User: The target is a DUF2511 domain-containing protein.

Target sequence: MKRKLFLALLLTISFGASSAEKTQDLDGAKFGKDWPLTFEKAKISCVNRAYAFVYDIKTDDRYPLNGMARDAVKSGKMEGSNLDDVWKDNPDYEGVKISISPLIDAATELCN

Starting binder: QEHDYYLLVEIVRLKNGNWRVRFLDLEIPDIEAEDLEEVRRLAEEVAEENGFPGYRLFESKKAA

Modelled complex:
């Protein structure tokens, strides 16, 4: 009878004051031209096994990486700044950004 | 509108000169496009049909 225990666990997490956040530091200098952000010292995170973010370590500003985090920030449910403000253009093609996939992949790995 | 954020679209240049197009946050199979003009038209159409205010393209260099 796993459904009752699962529901009880979910309710406990939903009513708890704490949240789980796993983080990892990244140094943009090690990525060279493949680094997609305007700041080099970053921290990726996953909040509550679902919301992926990247922080600028110098300012402590955070930017949503995955769809769940982007939606939560836009709706005001979670704090975050607009990723477009810090997302570098790819000079090779008009209207194309440098890949954010390495950051998304690394942050979502933290969600496991 | 269903979404408050832009649709993220990963593009990868293929050996044959075409583009592989992947739509993040959607359950749509990858699509092959012949040039960036086609990529832009496709991304705009998918964004509109799925309730996004627009899209953002980014290029990945997939080695594996």
């Amino acid at each position: 009878m796993k459904r009752k225990l699962f529901l009880a666990l979910l309710l406990t997490i939903s009513f708890g004051a704490s949240s789980a956040e796993k983080t990892q530091d990244l140094d943009g200098a090690k990525f060279g031209k493949d680094w997609p952000l305007t700041f080099e010292k970053a921290k990726i995170s996953c909040v509550n096994r679902a919301y992926a973010f990247v922080y600028d370590i110098k300012t402590d500003d955070r930017y949503p990486l995955n769809g769940m985090a982007r939606d939560a920030v836009k709706s005001g449910k979670m704090e975050g700044s607009n990723l477009d403000d810090v997302w570098k253009d790819n000079p090779d093609y008009e209207g194309v950004k440098i890949s954010i996939s390495p950051l998304i992949d690394a942050a979502t790995e933290l969600c496991n | 509108q269903e979404h408050d954020y832009y649709l993220l679209v990963e593009i990868v240049r293929l050996k044959n000169g075409n583009w592989r197009v992947r739509f993040l946050d959607l359950e749509i199979p990858d699509i092959e496009a012949e040039d960036l003009e086609e990529v832009r038209r496709l991304a705009e159409e998918v964004a509109e049909e799925n309730g996004f205010p627009g899209y953002r393209l980014f290029e990945s260099k997939k080695a594996a």

Model: All structures and effects here are computed by a prediction model, with nothing measured in a lab.

User: The first step swaps the binder's D to L at position 4, in a loop, and F to R at position 58, in strand 4. What happens?

Model: It scores far below the starting design, which remains the parent. D4 only grazes target K74, while F58 rests against target W87, K97, S99 and I100. The variant has no reliable pose. A charge may suit that partly greasy patch poorly, but the swaps aren't separated.

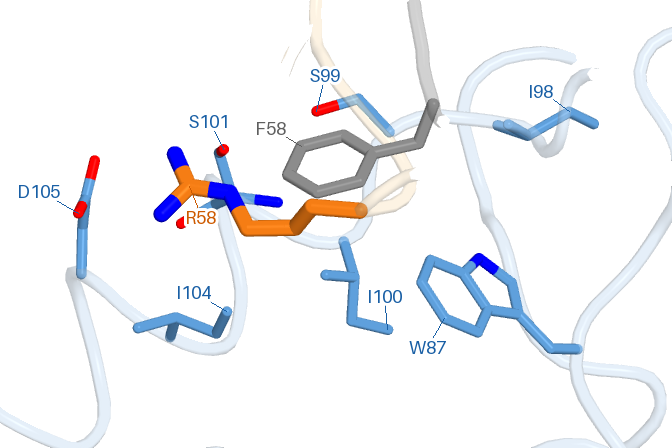
F to R at position 58 on the parent's pose, near target W87 and I100, with the old side chain gray, the new orange and target residues blue. Each close-up shows one of several predicted models, with close polar atoms joined by dashes; the text follows the consensus of the predictions, so the two can differ.

User: What about D to E at loop position 25, with F to W at position 58?

Model: The pair is computed to be strongly unfavorable, with no dependable placement. A longer acid could disturb the salt bridge from D25 to target R70, or tryptophan could crowd the space F58 fills.

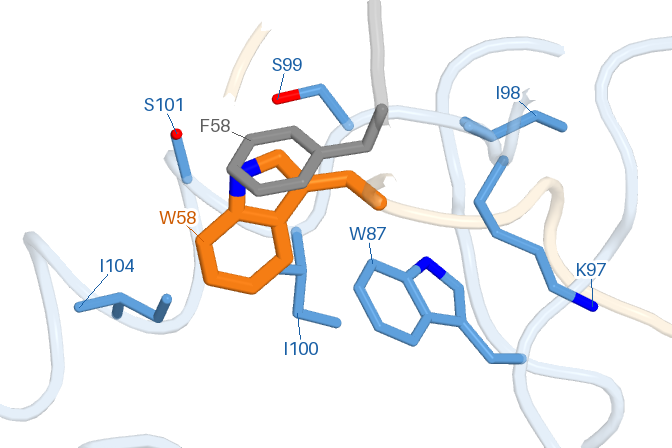
F to W at position 58 on the parent's pose, near target W87, K97 and I100.

User: And E to N at position 10, in strand 1, with R to L at position 56, in strand 4?

Model: This falls far below the parent, and the pose becomes uncertain. E10 hydrogen-bonds to target S101, and R56 forms a salt bridge with target D84. Asparagine is shorter and leucine cannot pair with an acid, so either might matter.

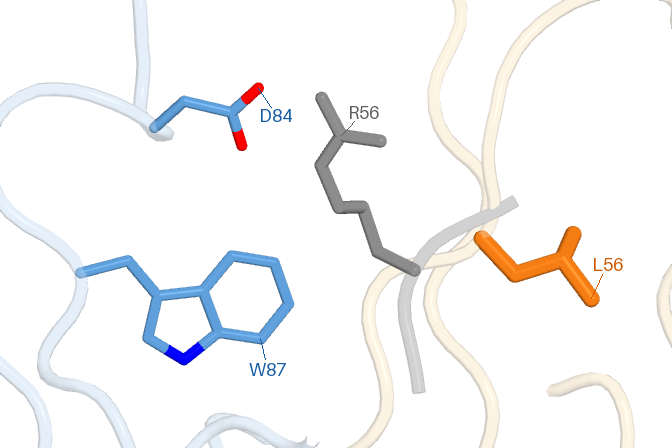
R to L at position 56 on the parent's pose, near target D84 and W87.

User: Next come E to K at position 10 and R to Q at position 13, both in strand 1.

Model: Together they score far below the parent, without a convincing pose. R13 only brushes target Y93. Lysine cannot accept a hydrogen bond from target S101 as E10 can, making it a plausible but unproven cause.

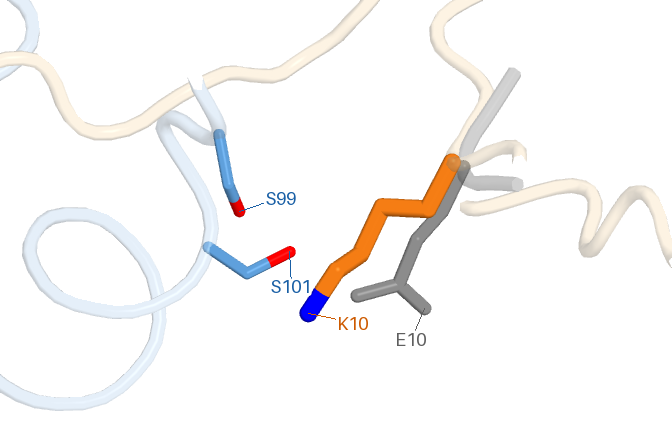
E to K at position 10 on the parent's pose, near target S99 and S101.

User: How about R to L at position 56 with L to V at position 57?

Model: The computed effect is strongly unfavorable. L56 loses the salt bridge and finds no stable partner. L57 lies against target V96 and pairs backbones with K97, whereas V57 touches target W87 and K97. The binder shifts, F58 takes over that backbone bond, and E10 loses target S101, suggesting the strand has slipped out of register.

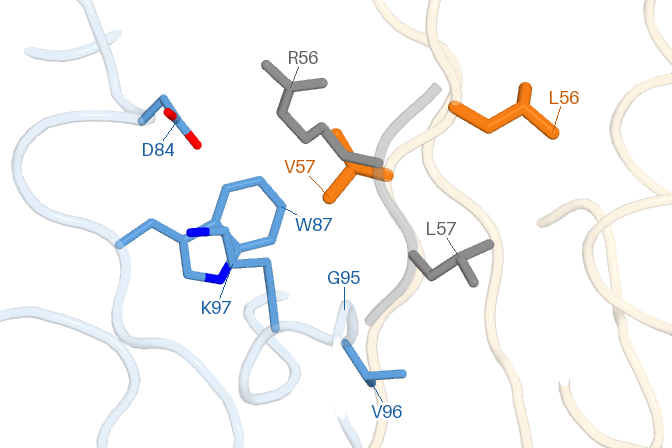
R to L at position 56 and L to V at position 57, near target D84, W87, V96 and K97.

User: What does F to T at position 58 do alone?

Model: It scores level with the parent, which stays. Threonine keeps target W87, K97 and S99 but loses I100. Among other changes, the binder's E10 gains a hydrogen bond to target S99 while S60 loses one. An aromatic ring appears dispensable here.

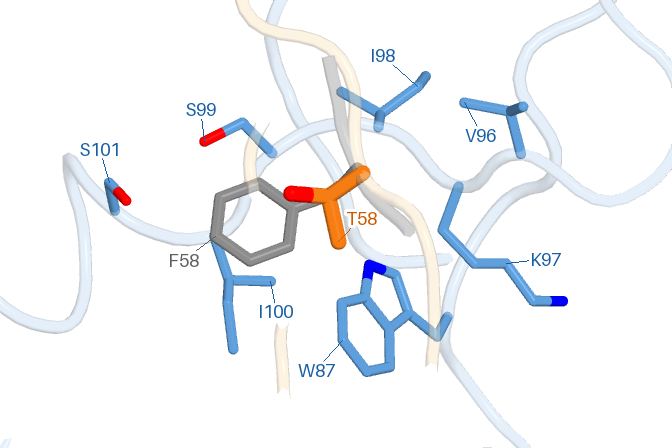
F to T at position 58, near target W87, K97, S99 and I100.

User: And S to A at position 60, in strand 4?

Model: That scores far below the parent, with no trustworthy pose. Alanine lacks the hydroxyl that can bond to target S99. Yet the previous step loses that bond at no net cost, so the contact doesn't fully explain the drop.

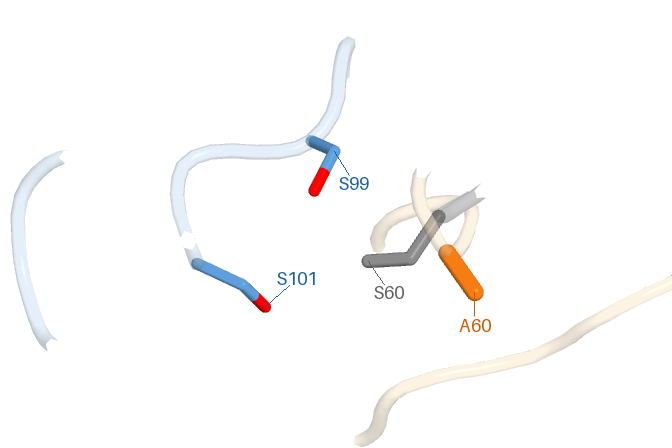
S to A at position 60, near target S99 and S101.

User: What about E to K at loop position 34?

Model: The swap is computed to be favorable and is carried into a new parent. Neither residue holds a lasting contact with the target, so the contacts don't explain the gain.

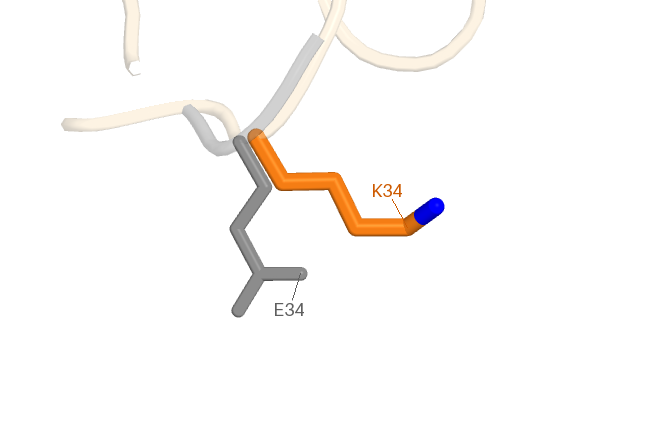
E to K at position 34, with no target residue near enough to draw.

User: Next is D to N at position 4.

Model: It scores above the parent and is kept. D4 leans on target K74; N4 retains that contact and adds a hydrogen bond to target D71. The binder's Y6 backbone also gains a bond to target R70. An amide can donate a hydrogen bond to an acid that aspartate would repel, which probably explains the gain.

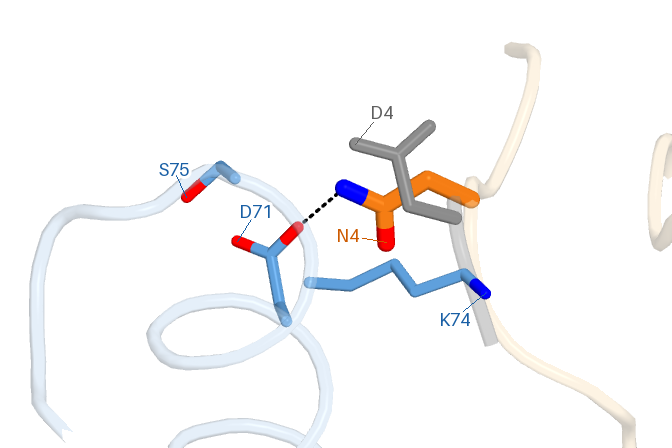
D to N at position 4, near target D71, K74 and S75.

User: And L to D at position 36, in helix 1?

Model: The result lies far below the parent. Leucine sits against target Y93, and aspartate hydrogen-bonds to it instead, while the new bonds from binder N4 and Y6 disappear. The tyrosine ring seems to prefer nonpolar cover.

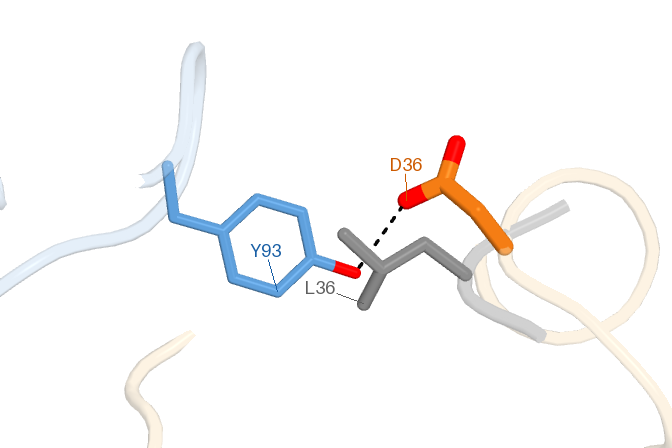
L to D at position 36, near target Y93.

User: How does E to W at position 59, in strand 4, fare?

Model: It is computed to be strongly unfavorable, leaving no credible pose. Though close to the like-charged target D92, E59 hydrogen-bonds to target N90, touches Y93 and pairs backbones with K97 and S99. A bulky indole may disrupt that arrangement.

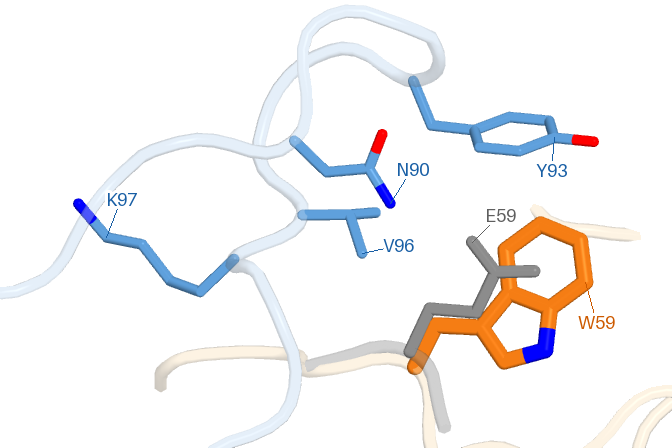
E to W at position 59, near target N90, Y93 and K97.

User: What about D to Y at position 25?

Model: This scores below the parent. The salt bridge to target R70 gives way to contact with target N66 and G67, and binder N4 loses its bond to target D71. The ring apparently cannot make up for the charge pair.

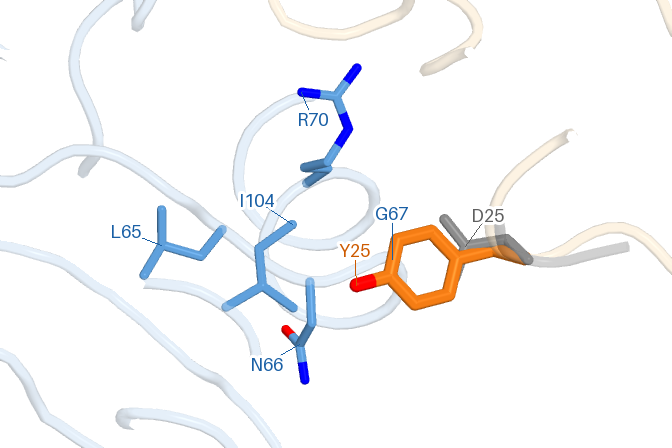
D to Y at position 25, near target N66, G67 and R70.

User: Then R to Q at position 56, with F to M at position 58?

Model: The pair scores above the parent and replaces it. Q56 gives up the salt bridge to target D84 but keeps W87, adds K97 and hydrogen-bonds to the G95 backbone. M58 touches the same four residues as phenylalanine. Binder L8 also gains target I100, and E10 takes over from S60 in bonding to target S99. Flexible methionine may let the strand settle, though neither swap can claim the credit alone.

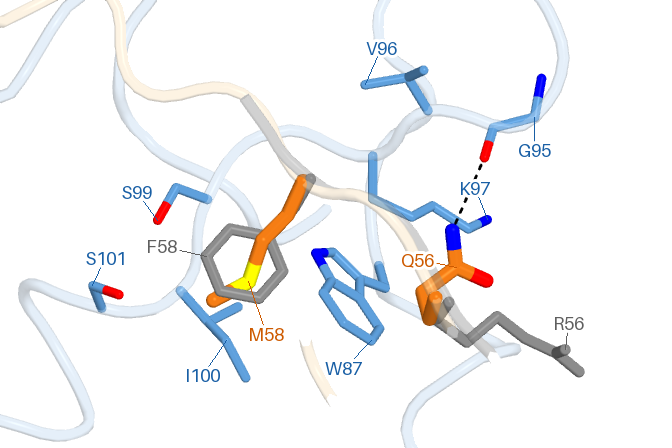
R to Q at position 56 and F to M at position 58, near target W87, G95, K97 and I100.

User: What if N to D at position 4 comes with M to F at position 58?

Model: The combination is computed to be unfavorable. D4 loses asparagine's hydrogen bonds to target D71 and K74. F58 keeps methionine's partners, but binder L8 loses target I100, and R22 loses target S101. This fits the earlier preference for asparagine without isolating methionine's contribution.

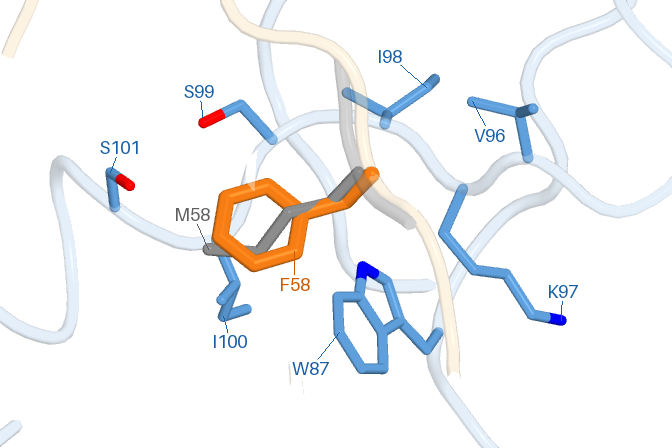
M to F at position 58, near target W87, K97, S99 and I100.

User: And E to S at position 10, with R to M at position 40, in helix 1?

Model: They score far below the parent, and the placement is unreliable. Serine may be too short to reach target S99 and S101, and methionine cannot replace the hydrogen bond from R40 to the backbone of target E94. Either could be responsible.

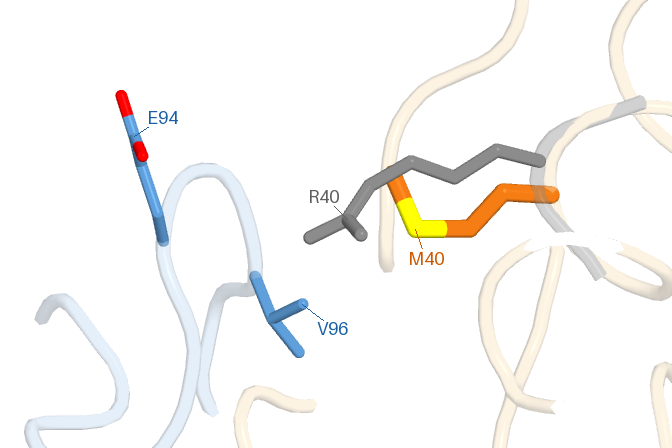
R to M at position 40 on the parent's pose, near target E94 and V96.

User: How about L to I at loop position 24?

Model: The score is essentially unchanged, so the parent stays. Both similar side chains only skim target S101 and I104, likely leaving little to gain or lose.

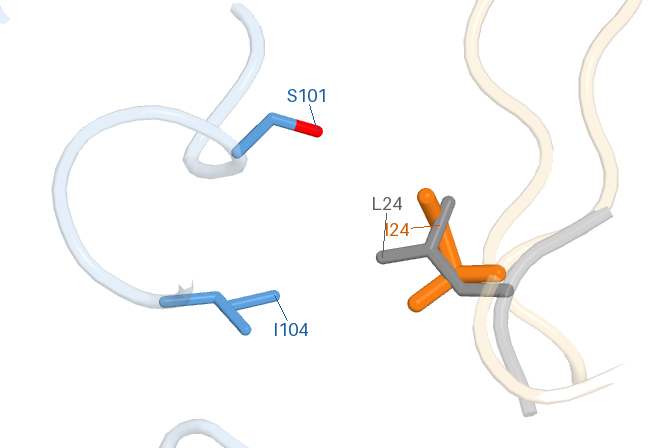
L to I at position 24, near target S101 and I104.

User: And M to D at position 58?

Model: It scores far below the parent, with no reliable pose. Aspartate would put a charge where methionine lies against target W87 and I100. Since neutral threonine is tolerated earlier, charge is a likelier problem than small size.

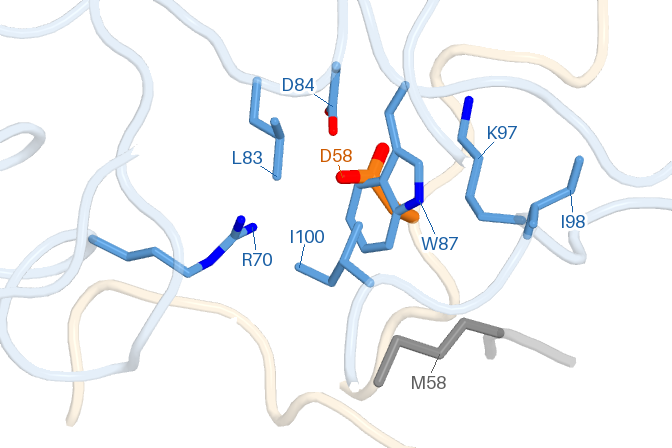
M to D at position 58 on the parent's pose, near target W87, K97 and I100.

User: Which design comes out best overall?

Model: It is the one with D to N at position 4, E to K at position 34, R to Q at position 56 and F to M at position 58. It scores far above the start, with a confidently predicted interface.

Final binder: QEHNYYLLVEIVRLKNGNWRVRFLDLEIPDIEAKDLEEVRRLAEEVAEENGFPGYQLMESKKAA

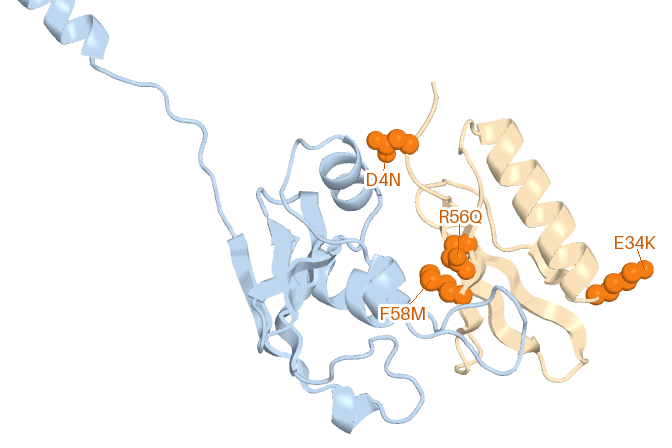
The final complex, with the target pale blue, the binder pale orange and the changed side chains as orange spheres.

User: What does this target want from a binder?

Model: The predictions favor a strand whose backbone, at binder positions 57 and 59, pairs with target K97 and S99. Between them, position 58 suits an uncharged side chain against target W87 and I100, with methionine in the best design. Alongside it, they favor glutamine at 56 reaching the target's G95 backbone, glutamate at 59 for target N90, and serine at 60.

Elsewhere, they favor an amide at binder position 4 for target D71, aspartate at 25 facing target R70, leucine at 36 against target Y93 and, for unclear reasons, lysine at 34. Binder E10 and R40 supply hydrogen bonds that look worth keeping, although neither is swapped alone.

The swaps to avoid are aspartate at 36 or 58, tryptophan at 59, alanine at 60 and tyrosine at 25. Leucine at 56 and arginine or tryptophan at 58 are also suspect, but they score poorly only in pairs, so their own predicted effects remain uncertain.